Client: The target is a YaaA family protein from Helicobacter.

Target sequence: MWILFSPSEKKRTSHSQEIQSKKGFYKDFLTPNLKEVLDSYHAFLTSASDEELKRLLGVKKLNIDEIALLQNIFKTPLLKAILRYDGVAFRALDYENLPLNSQEYIDRQVLIFSNLFGLLRANCCIPYYDVKQGIGFLEFESKKFYASYKEKYFQFLDKEKEILDLRAGFYQQCLPIPPKFLVYEPIFIKNQKKVSHYAKYYRGILLKECANKNVKTLSELENLLIEGLKILDIKRNITTSKVFIYYEVTP

Starting minibinder: SRKERILADIKDFAAFWAKLGGDVSDFSDVDLDEFTSVSDDGSEFSDSERDDLREAIDELLDSL

Structure prediction before any mutation:
């Protein structure tokens, strides 16, 4: 089964597992023809006004050292996507401290939705970059970008029939999954209300449990006992082939 | 109000996350689309409510 995961805006700028960049590092990525996108990103970073840069990066003050790092995207060290992101879900997963077999599971089964490179394998090595969710530059915009590659992404996803969808809503809108896939989406409830940050945390925990238990099917997922989560309900939509699993959050 | 509940939920998570050794920088960017389905009456937030909510959330996170 595929496991679909969101990026985070917080990213590591350095890590012990970084590798030296190489010319054309993006050519083996799932998304083809990234040169034009990356050239546009680099051109924008080198020619944009301070106000345009503040908008792109979502900051009130520019950091000159960070801008220099971002401008050097073709030469800066590469890092596995699953290690590049450092938000709540990735901290909860704690990939680098997992057993080797669990890391190999994540490397094979997890696909991360980036705001610059499109769909990424978890072990795809990417440079440091920063594109705030829902913010574009020049002609580039995430929802339009994913829409332009949707047939290629669906052809790639066809290798599996079952999908565990751990994406935030923005990335679900970027690439709606067609009904030919059986899709499970966890919904996290606390005090009878949906939650946001507990949802990020438990998406990371749920992925960790799937990896540690070598979960191969969505039916196996329904039988997992997860600390801090209790299944409240399972709602199945036959028309969309989508299954919502409602978890009560008890942290 | 639902605004007050959202702010309380963020505070609650921040306290939980701090016990685990995390800080607000790990989640300072809040996805408002995840909150639009958490309305008390099931309605979507208006553009005005989204702007007000975003400002209030940013203010809360800056204070933590």
């Amino acid at each position: 089964m595929w496991i679909l995961f969101s990026p985070s805006e917080k990213k590591r700028t350095s890590h012990s597992q970084e590798i030296q960049s190489k010319k054309g590092f993006y050519k083996d990525f799932l998304t083809p023809n990234l040169k034009e996108v990356l050239d546009s990103y680099h051109a924008f970073l080198t020619s944009a006004s301070d106000e345009e840069l503040k908008r792109l990066l979502g900051v009130k003050k520019l950091n000159i050292d960070e801008i220099a790092l971002l401008q050097n995207i073709f030469k800066t060290p590469l890092l596995k996507a699953i290690l590049r992101y450092d938000g709540v879900a990735f901290r909860a997963l704690d990939y680098e401290n997992l057993p080797l077999n669990s890391q190999e599971y994540i490397d094979r089964q997890v696909l991360i939705f980036s705001n610059l490179f499109g769909l990424l394998r978890a072990n795809c090595c990417i440079p440091y970059y920063d594109v705030k969710q829902g913010i574009g530059f020049l002609e580039f915009e995430s929802k339009k970008f994913y829409a332009s590659y949707k047939e290629k992404y669906f052809q790639f996803l066809d290798k599996e029939k079952e999908i565990l969808d751990l994406r935030a809503g923005f990335y679900q809108q970027c690439l709606p999954i067609p009904p030919k896939f059986l899709v499970y989406e966890p919904i996290f409830i606390k005090n009878q209300k949906k939650v946001s940050h507990y949802a990020k945390y438990y998406r990371g925990i749920l992925l960790k449990e799937c990896a540690n238990k070598n979960v191969k099917t969505l039916s196996e997922l329904e039988n997992l006992l997860i600390e801090g989560l209790k299944i409240l309900d399972i709602k199945r939509n036959i028309t969309t082939s989508k299954v919502f699993i409602y978890y009560e959050v008890t942290p | 109000s639902r605004k007050e509940r959202i702010l309380a939920d963020i505070k609650d998570f921040a306290a939980f996350w701090a016990k685990l050794g995390g800080d607000v920088s790990d989640f300072s960017d809040v996805d408002l689309d995840e909150f639009t389905s958490v309305s008390d009456d099931g309605s979507e937030f208006s553009d005005s409510e989204r702007d007000d909510l975003r400002e209030a959330i940013d203010e809360l996170l800056d204070s933590l």

Where do they meet?

Consultant: Around the target's helical His197, Tyr198 and Tyr201, nearby Val88, and a lysine-rich loop spanning Lys190 to Ser196. All structures and outcomes here are computed, not measured. Substitutions are always in the binder, and the partners they contact are in the target.

Client: How does Phe13His fare? Phe13, in the first helix, nestles among target Val88, His197, Tyr198 and Tyr201.

Consultant: Predicted affinity falls sharply, and the binder cannot be placed reliably. This largely aromatic patch probably needs something less polar than histidine. The start remains the incumbent, our best design so far.

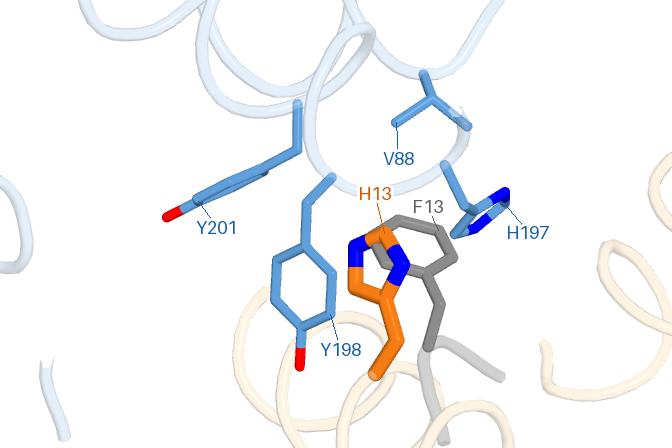
Phe13His, old side chain gray and new orange, with target Val88, His197, Tyr198 and Tyr201 in blue. Here and below, any dashes link polar atoms that lie close in one sampled model; the discussion ignores those that don't recur across predictions.

Client: And Glu34Asp/Phe35Tyr/Val38Ser, in and after the second helix? Glu34 pairs with Arg203, Phe35 contacts Ser196, and Val38 contacts Lys194.

Consultant: This variant is predicted to bind better and becomes the incumbent. Asp34 keeps the salt bridge and hydrogen-bonds to Ser196, Tyr35 lies along Lys194 to Ser196, and Ser38 makes little contact. A closer fit to the target loop may explain it, though no substitution is isolated.

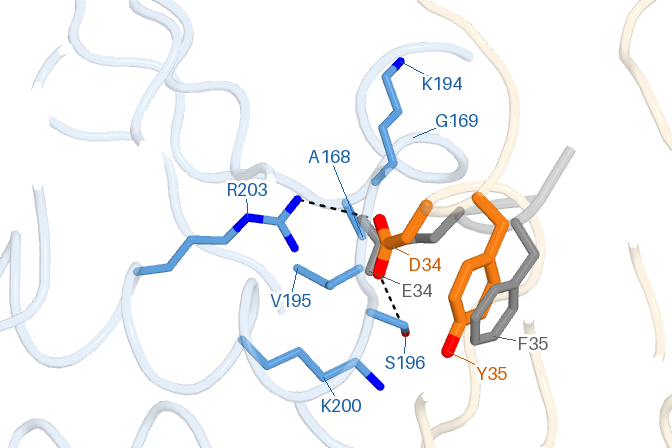
Glu34Asp/Phe35Tyr near target Lys194, Val195, Ser196 and Arg203.

Client: What about Asp12Arg/Leu20Val? Asp12 bonds with Lys190 and Tyr198, while Leu20 rests against Tyr201.

Consultant: The modelled interface deteriorates greatly. Arg12 loses both bonds, and Val20 falls short of the target. Placing positive charge beside a lysine probably contributes.

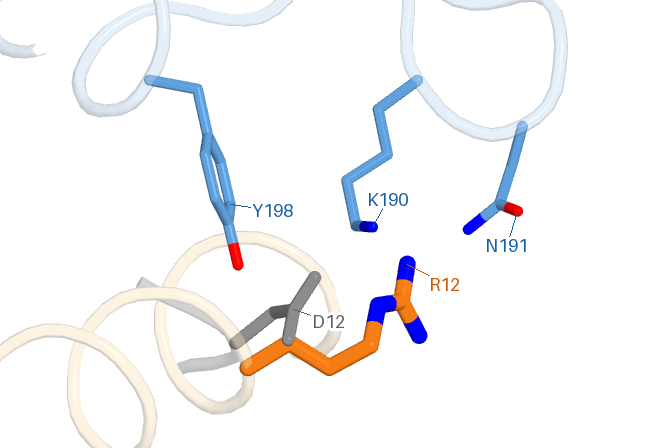
Asp12Arg with target Lys190, Asn191 and Tyr198.

Client: Phe16Leu/Asp33Phe/Tyr35Asp? Phe16 meets Tyr198, Tyr201 and Pro251, Asp33 grazes Phe170 and Gln173, and Tyr35 lines the target loop.

Consultant: That is computed to be very unfavorable. The binder shifts, Leu16 retains only Tyr201, Phe33 finds no steady partner, and Asp35 pairs with Arg203. Losing two aromatic contact surfaces may outweigh that salt bridge.

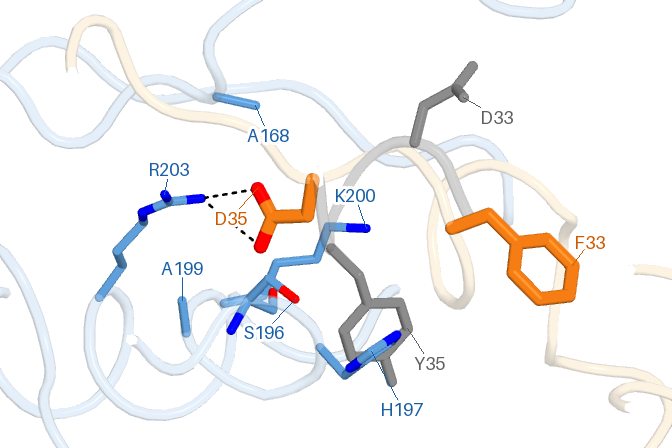
Tyr35Asp/Asp33Phe near target Ser196, Lys200 and Arg203, with the old binder overlaid on the new pose.

Client: Consider Phe13Tyr/Leu20Pro/Asp31Ser. Phe13 and Leu20 share target Tyr201, and loop residue Asp31 lightly contacts Gln133, Lys200 and their surroundings.

Consultant: It is expected to hurt badly, leaving no dependable bound arrangement. Proline could disrupt the first helix, or the hydroxyl could crowd the aromatic patch; the causes cannot be separated.

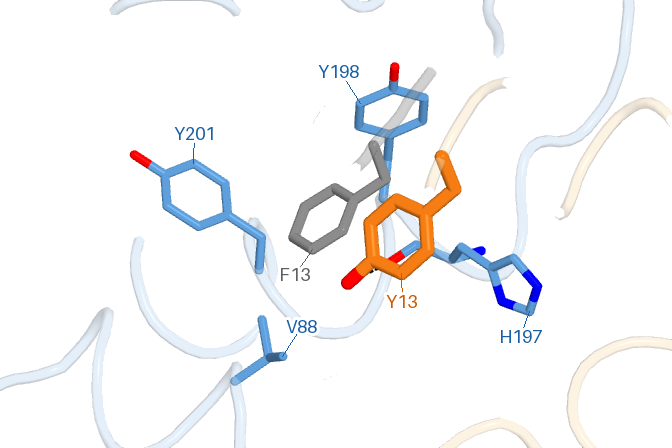
Phe13Tyr among target Val88, His197, Tyr198 and Tyr201.

Client: What does Ser37Asp do? This loop serine's backbone hydrogen-bonds to Lys194.

Consultant: Predicted affinity is about level, so the incumbent stays. Asp37 forms a salt bridge with Lys194, perhaps offset by binder Asp9 losing Val195 and Ser196.

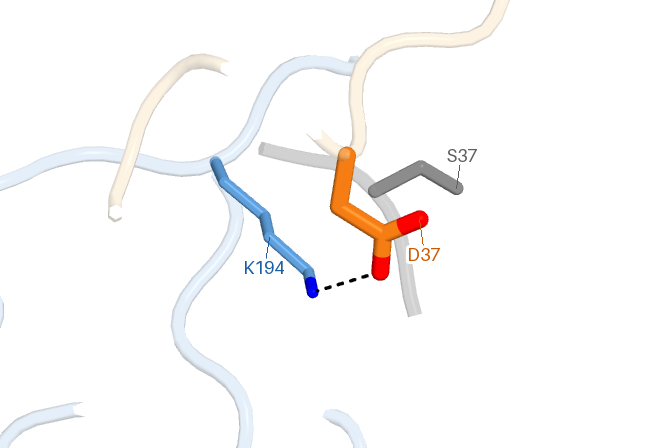
Ser37Asp beside target Lys194.

Client: And Phe13Asp/Ser25Asp/Val30Phe? Phe13 occupies the aromatic patch, Ser25 bonds to target Lys10, and Val30 touches His197.

Consultant: The variant is predicted to bind far worse, with no trustworthy placement. Burying a charge at position 13 is a plausible cause, consistent with the other polar replacements there, but the accompanying substitutions may matter too.

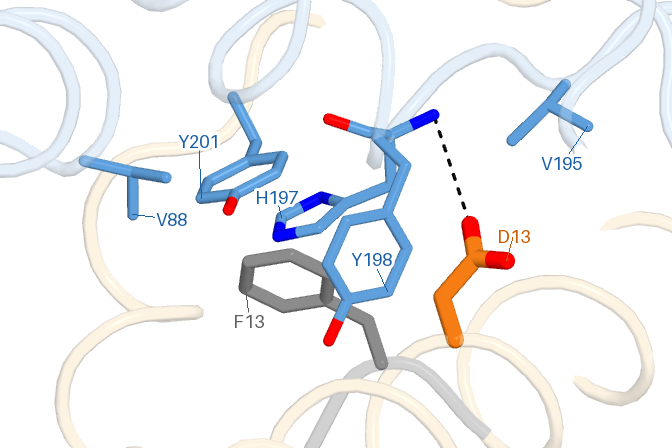
Phe13Asp with target Val88, His197, Tyr198 and Tyr201.

Client: How about Phe27Met? This loop phenylalanine leans on Val88 and His197.

Consultant: The modelled interface improves, giving a new incumbent. Met27 stays against His197 and adds a backbone hydrogen bond to it, while binder Ile10 gains contact with His197 and binder Asp26 with Arg91. A flexible side chain may let its neighbors settle closer.

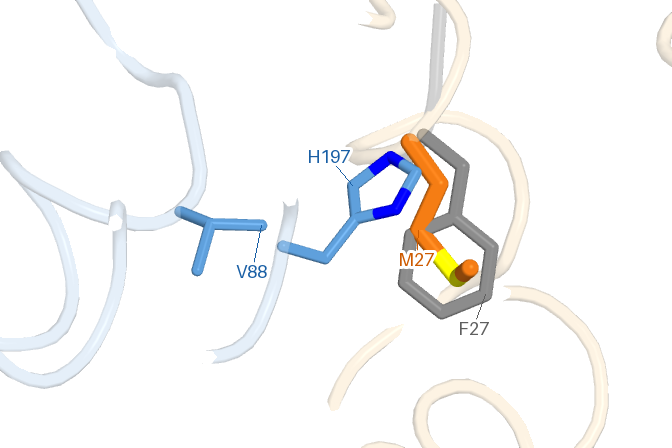
Phe27Met beside target Val88 and His197.

Client: Asp9Glu/Ser28Arg? Binder Asp9 touches Val195 and bonds to Ser196's backbone; Ser28 bonds to target Glu9.

Consultant: The pair is computed to be neutral and is not kept. The longer acid preserves both contacts, while Arg28 has no steady partner, suggesting the serine's bond is dispensable.

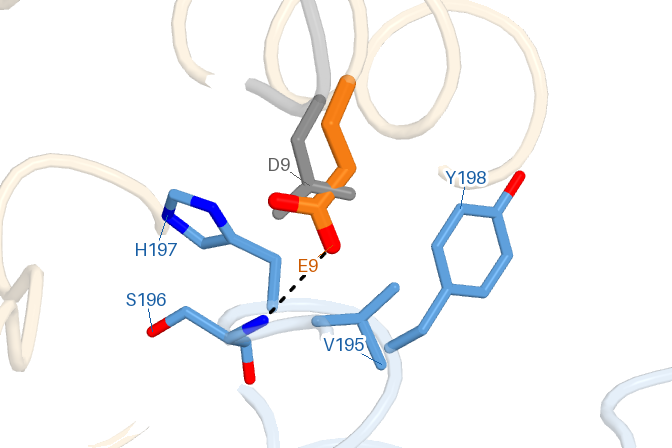
Asp9Glu with target Val195, Ser196, His197 and Tyr198.

Client: What of Asp9Phe/Ser37Asp? Asp9 holds those same partners, and Ser37 now brushes Gly169 and Lys194.

Consultant: Predicted affinity falls steeply, and the binding geometry becomes uncertain. Ser37Asp alone is neutral on the earlier incumbent, so suspicion falls on Phe9, whose bulky ring cannot supply the hydrogen bond.

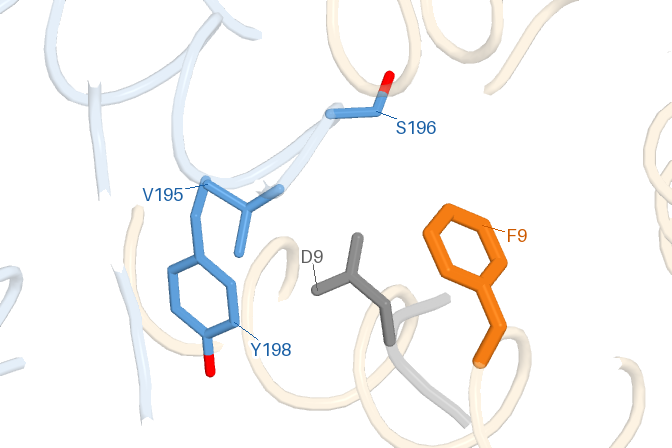
Asp9Phe overlaid on the earlier pose, near target Val195, Ser196 and Tyr198.

Client: And Ser39Ala, where the loop serine only skims Lys194?

Consultant: Predicted binding hardly moves, and the incumbent stands. Ala39 has no lasting contact, so the hydroxyl probably contributes little.

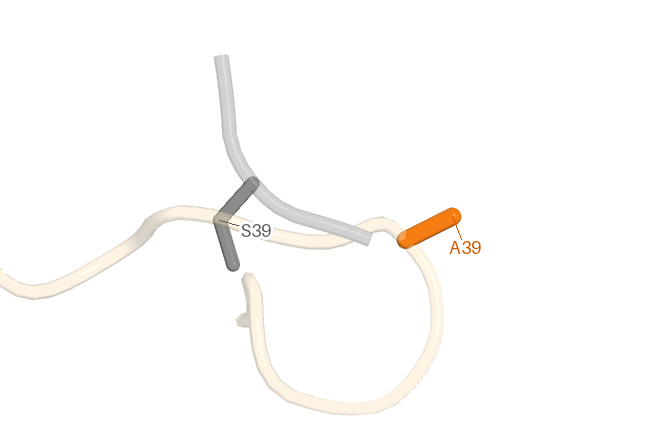
Ser39Ala, with the old binder overlaid on the new pose and no target residue close enough to draw.

Client: Glu4Leu/Arg5Trp/Leu53Ile? Of these helical residues, only Arg5 reaches the target, at Lys193.

Consultant: No real change is expected, so none is carried forward. Trp5 takes over the Lys193 contact and the others remain off the interface, which may explain the indifference.

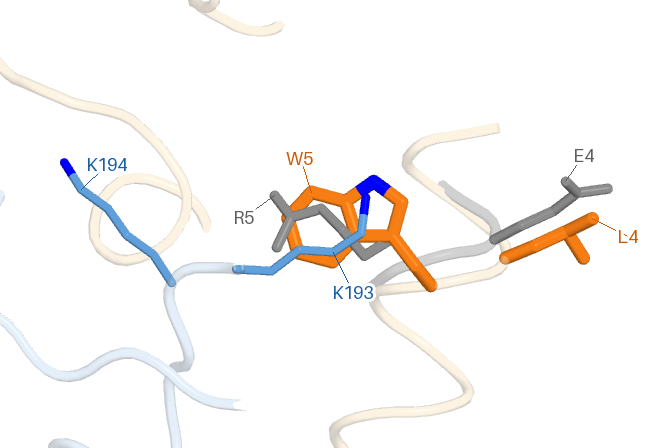
Arg5Trp/Glu4Leu with target Lys193 and Lys194.

Client: Take Arg5Tyr/Asp9Glu/Ser38Ile. Arg5 meets Lys193, Asp9 meets Val195 and Ser196, and Ser38 now bonds to Glu185.

Consultant: Predicted affinity roughly matches the incumbent's, which stays. Tyr5 bonds to Lys194's backbone and Ile38 touches that lysine, but the bonds to Ser196 and Glu185 disappear. Gains and losses may cancel.

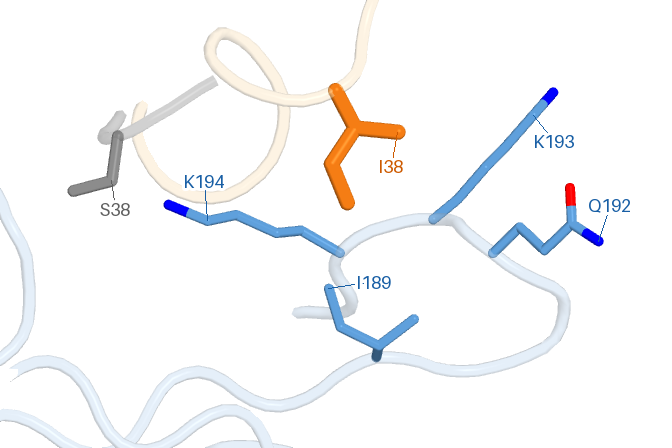
Ser38Ile near target Ile189, Lys193 and Lys194, with the old binder overlaid on the new pose.

Client: What about Leu20Lys/Ser37Gln/Glu44Met? Leu20 contacts Tyr201, Ser37 brushes Gly169 and Lys194, and Glu44 grazes Gln173.

Consultant: The computed result is about even, and the variant is set aside. Gln37 reaches Glu185, Ile187 and Lys194, while Lys20 and Met44 make only marginal contact. Leucine at position 20 appears nonessential.

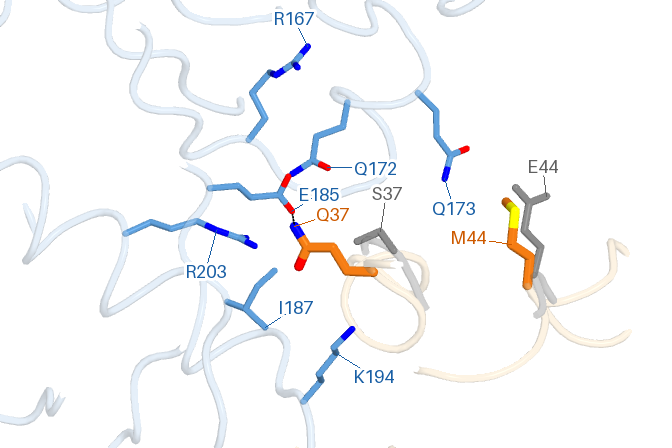
Ser37Gln/Glu44Met with target Gln173, Glu185, Ile187 and Lys194.

Client: And Arg5Tyr/Phe16Trp? Arg5 lies against Lys193, and Phe16 against Tyr198, Tyr201 and Pro251.

Consultant: This is computed to be favorable and becomes the incumbent. Tyr5 adds its bond to Lys194's backbone, Trp16 covers the same partners with a larger ring system, and binder Asp62 pairs with Lys60. Tyr5 also appears in a neutral variant, hinting that tryptophan matters more, but neither is tested alone.

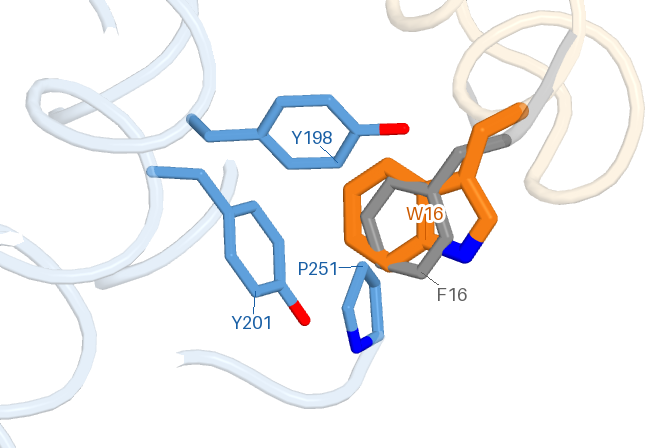
Phe16Trp against target Tyr198, Tyr201 and Pro251.

Client: Tyr5Trp/Met27Gln? Tyr5 engages Lys193 and Lys194, and Met27 engages His197.

Consultant: The variant is predicted to bind worse. Trp5 lacks the Lys194 bond, Gln27 keeps only its backbone bond, and binder Val30 loses His197. Since Trp5 is tolerated earlier, reduced nonpolar contact around the histidine seems the likelier cause.

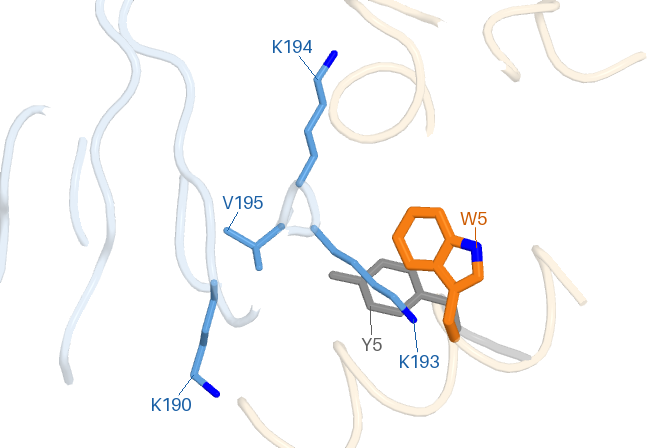
Tyr5Trp near target Lys190, Lys193, Lys194 and Val195.

Client: How does Ser39Asp fare? Ser39 still just skims Lys194.

Consultant: Predicted affinity is essentially unchanged, so serine stays. Asp39 pairs with Lys194, bonds to Tyr246 and contacts Ile187 and Phe244. Binder Ser37 and Ser38 lose contacts, however, so the loop may simply exchange one grip for another.

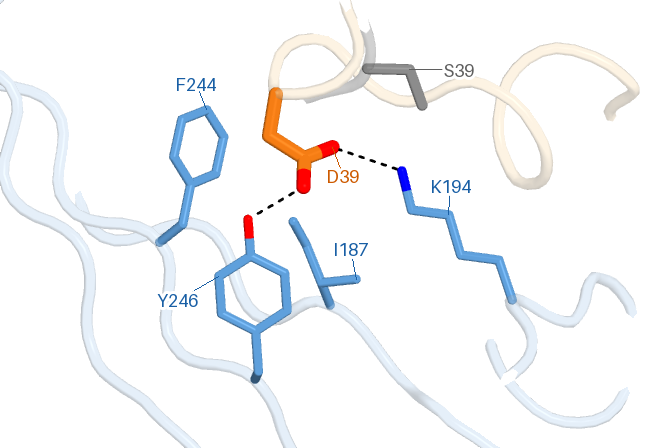
Ser39Asp with target Ile187, Lys194, Phe244 and Tyr246, the old binder overlaid on the new pose.

Client: Which design is best overall?

Consultant: The one carrying Arg5Tyr/Phe16Trp/Phe27Met/Glu34Asp/Phe35Tyr/Val38Ser. It is predicted to bind far better than the start, with a confidently modelled interface.

Final sequence: SRKEYILADIKDFAAWWAKLGGDVSDMSDVDLDDYTSSSDDGSEFSDSERDDLREAIDELLDSL

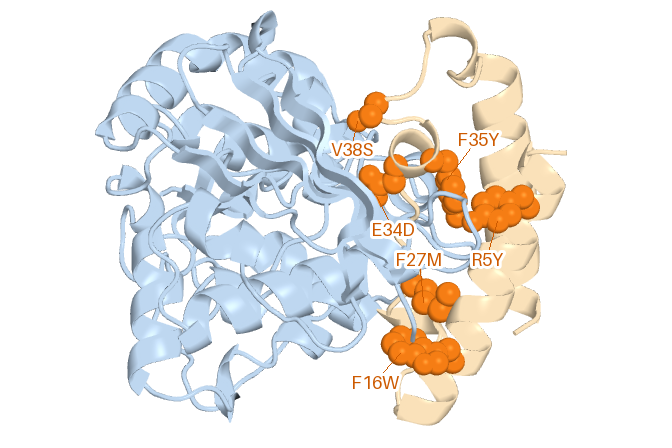
The final complex, target pale blue and binder pale orange, with side chains that differ from the start as orange spheres.

Client: What does this target want from a binder?

Consultant: The predictions favor an aromatic face on the first helix, with binder Phe13, Trp16 and Trp17 covering target Val88, His197, Tyr198 and Tyr201. They also favor flexible, nonpolar Met27 against His197, and the preferred combinations put tyrosines at binder positions 5 and 35 along the lysine-rich loop.

Around that core, binder acids suit the target's charges and hydrogen-bond donors: Asp12 with Lys190, Asp26 with Lys10 and Arg91, Asp34 with Arg203, and an acid at position 9 by Ser196's backbone.

They argue against polar replacements at binder position 13 and, less certainly because the substitutions come in groups, against a bulky ring at 9, positive charge at 12, a smaller side chain at 16, proline at 20, glutamine at 27 and aspartate at 35. Extra contacts from positions 37 and 39 bring no predicted gain.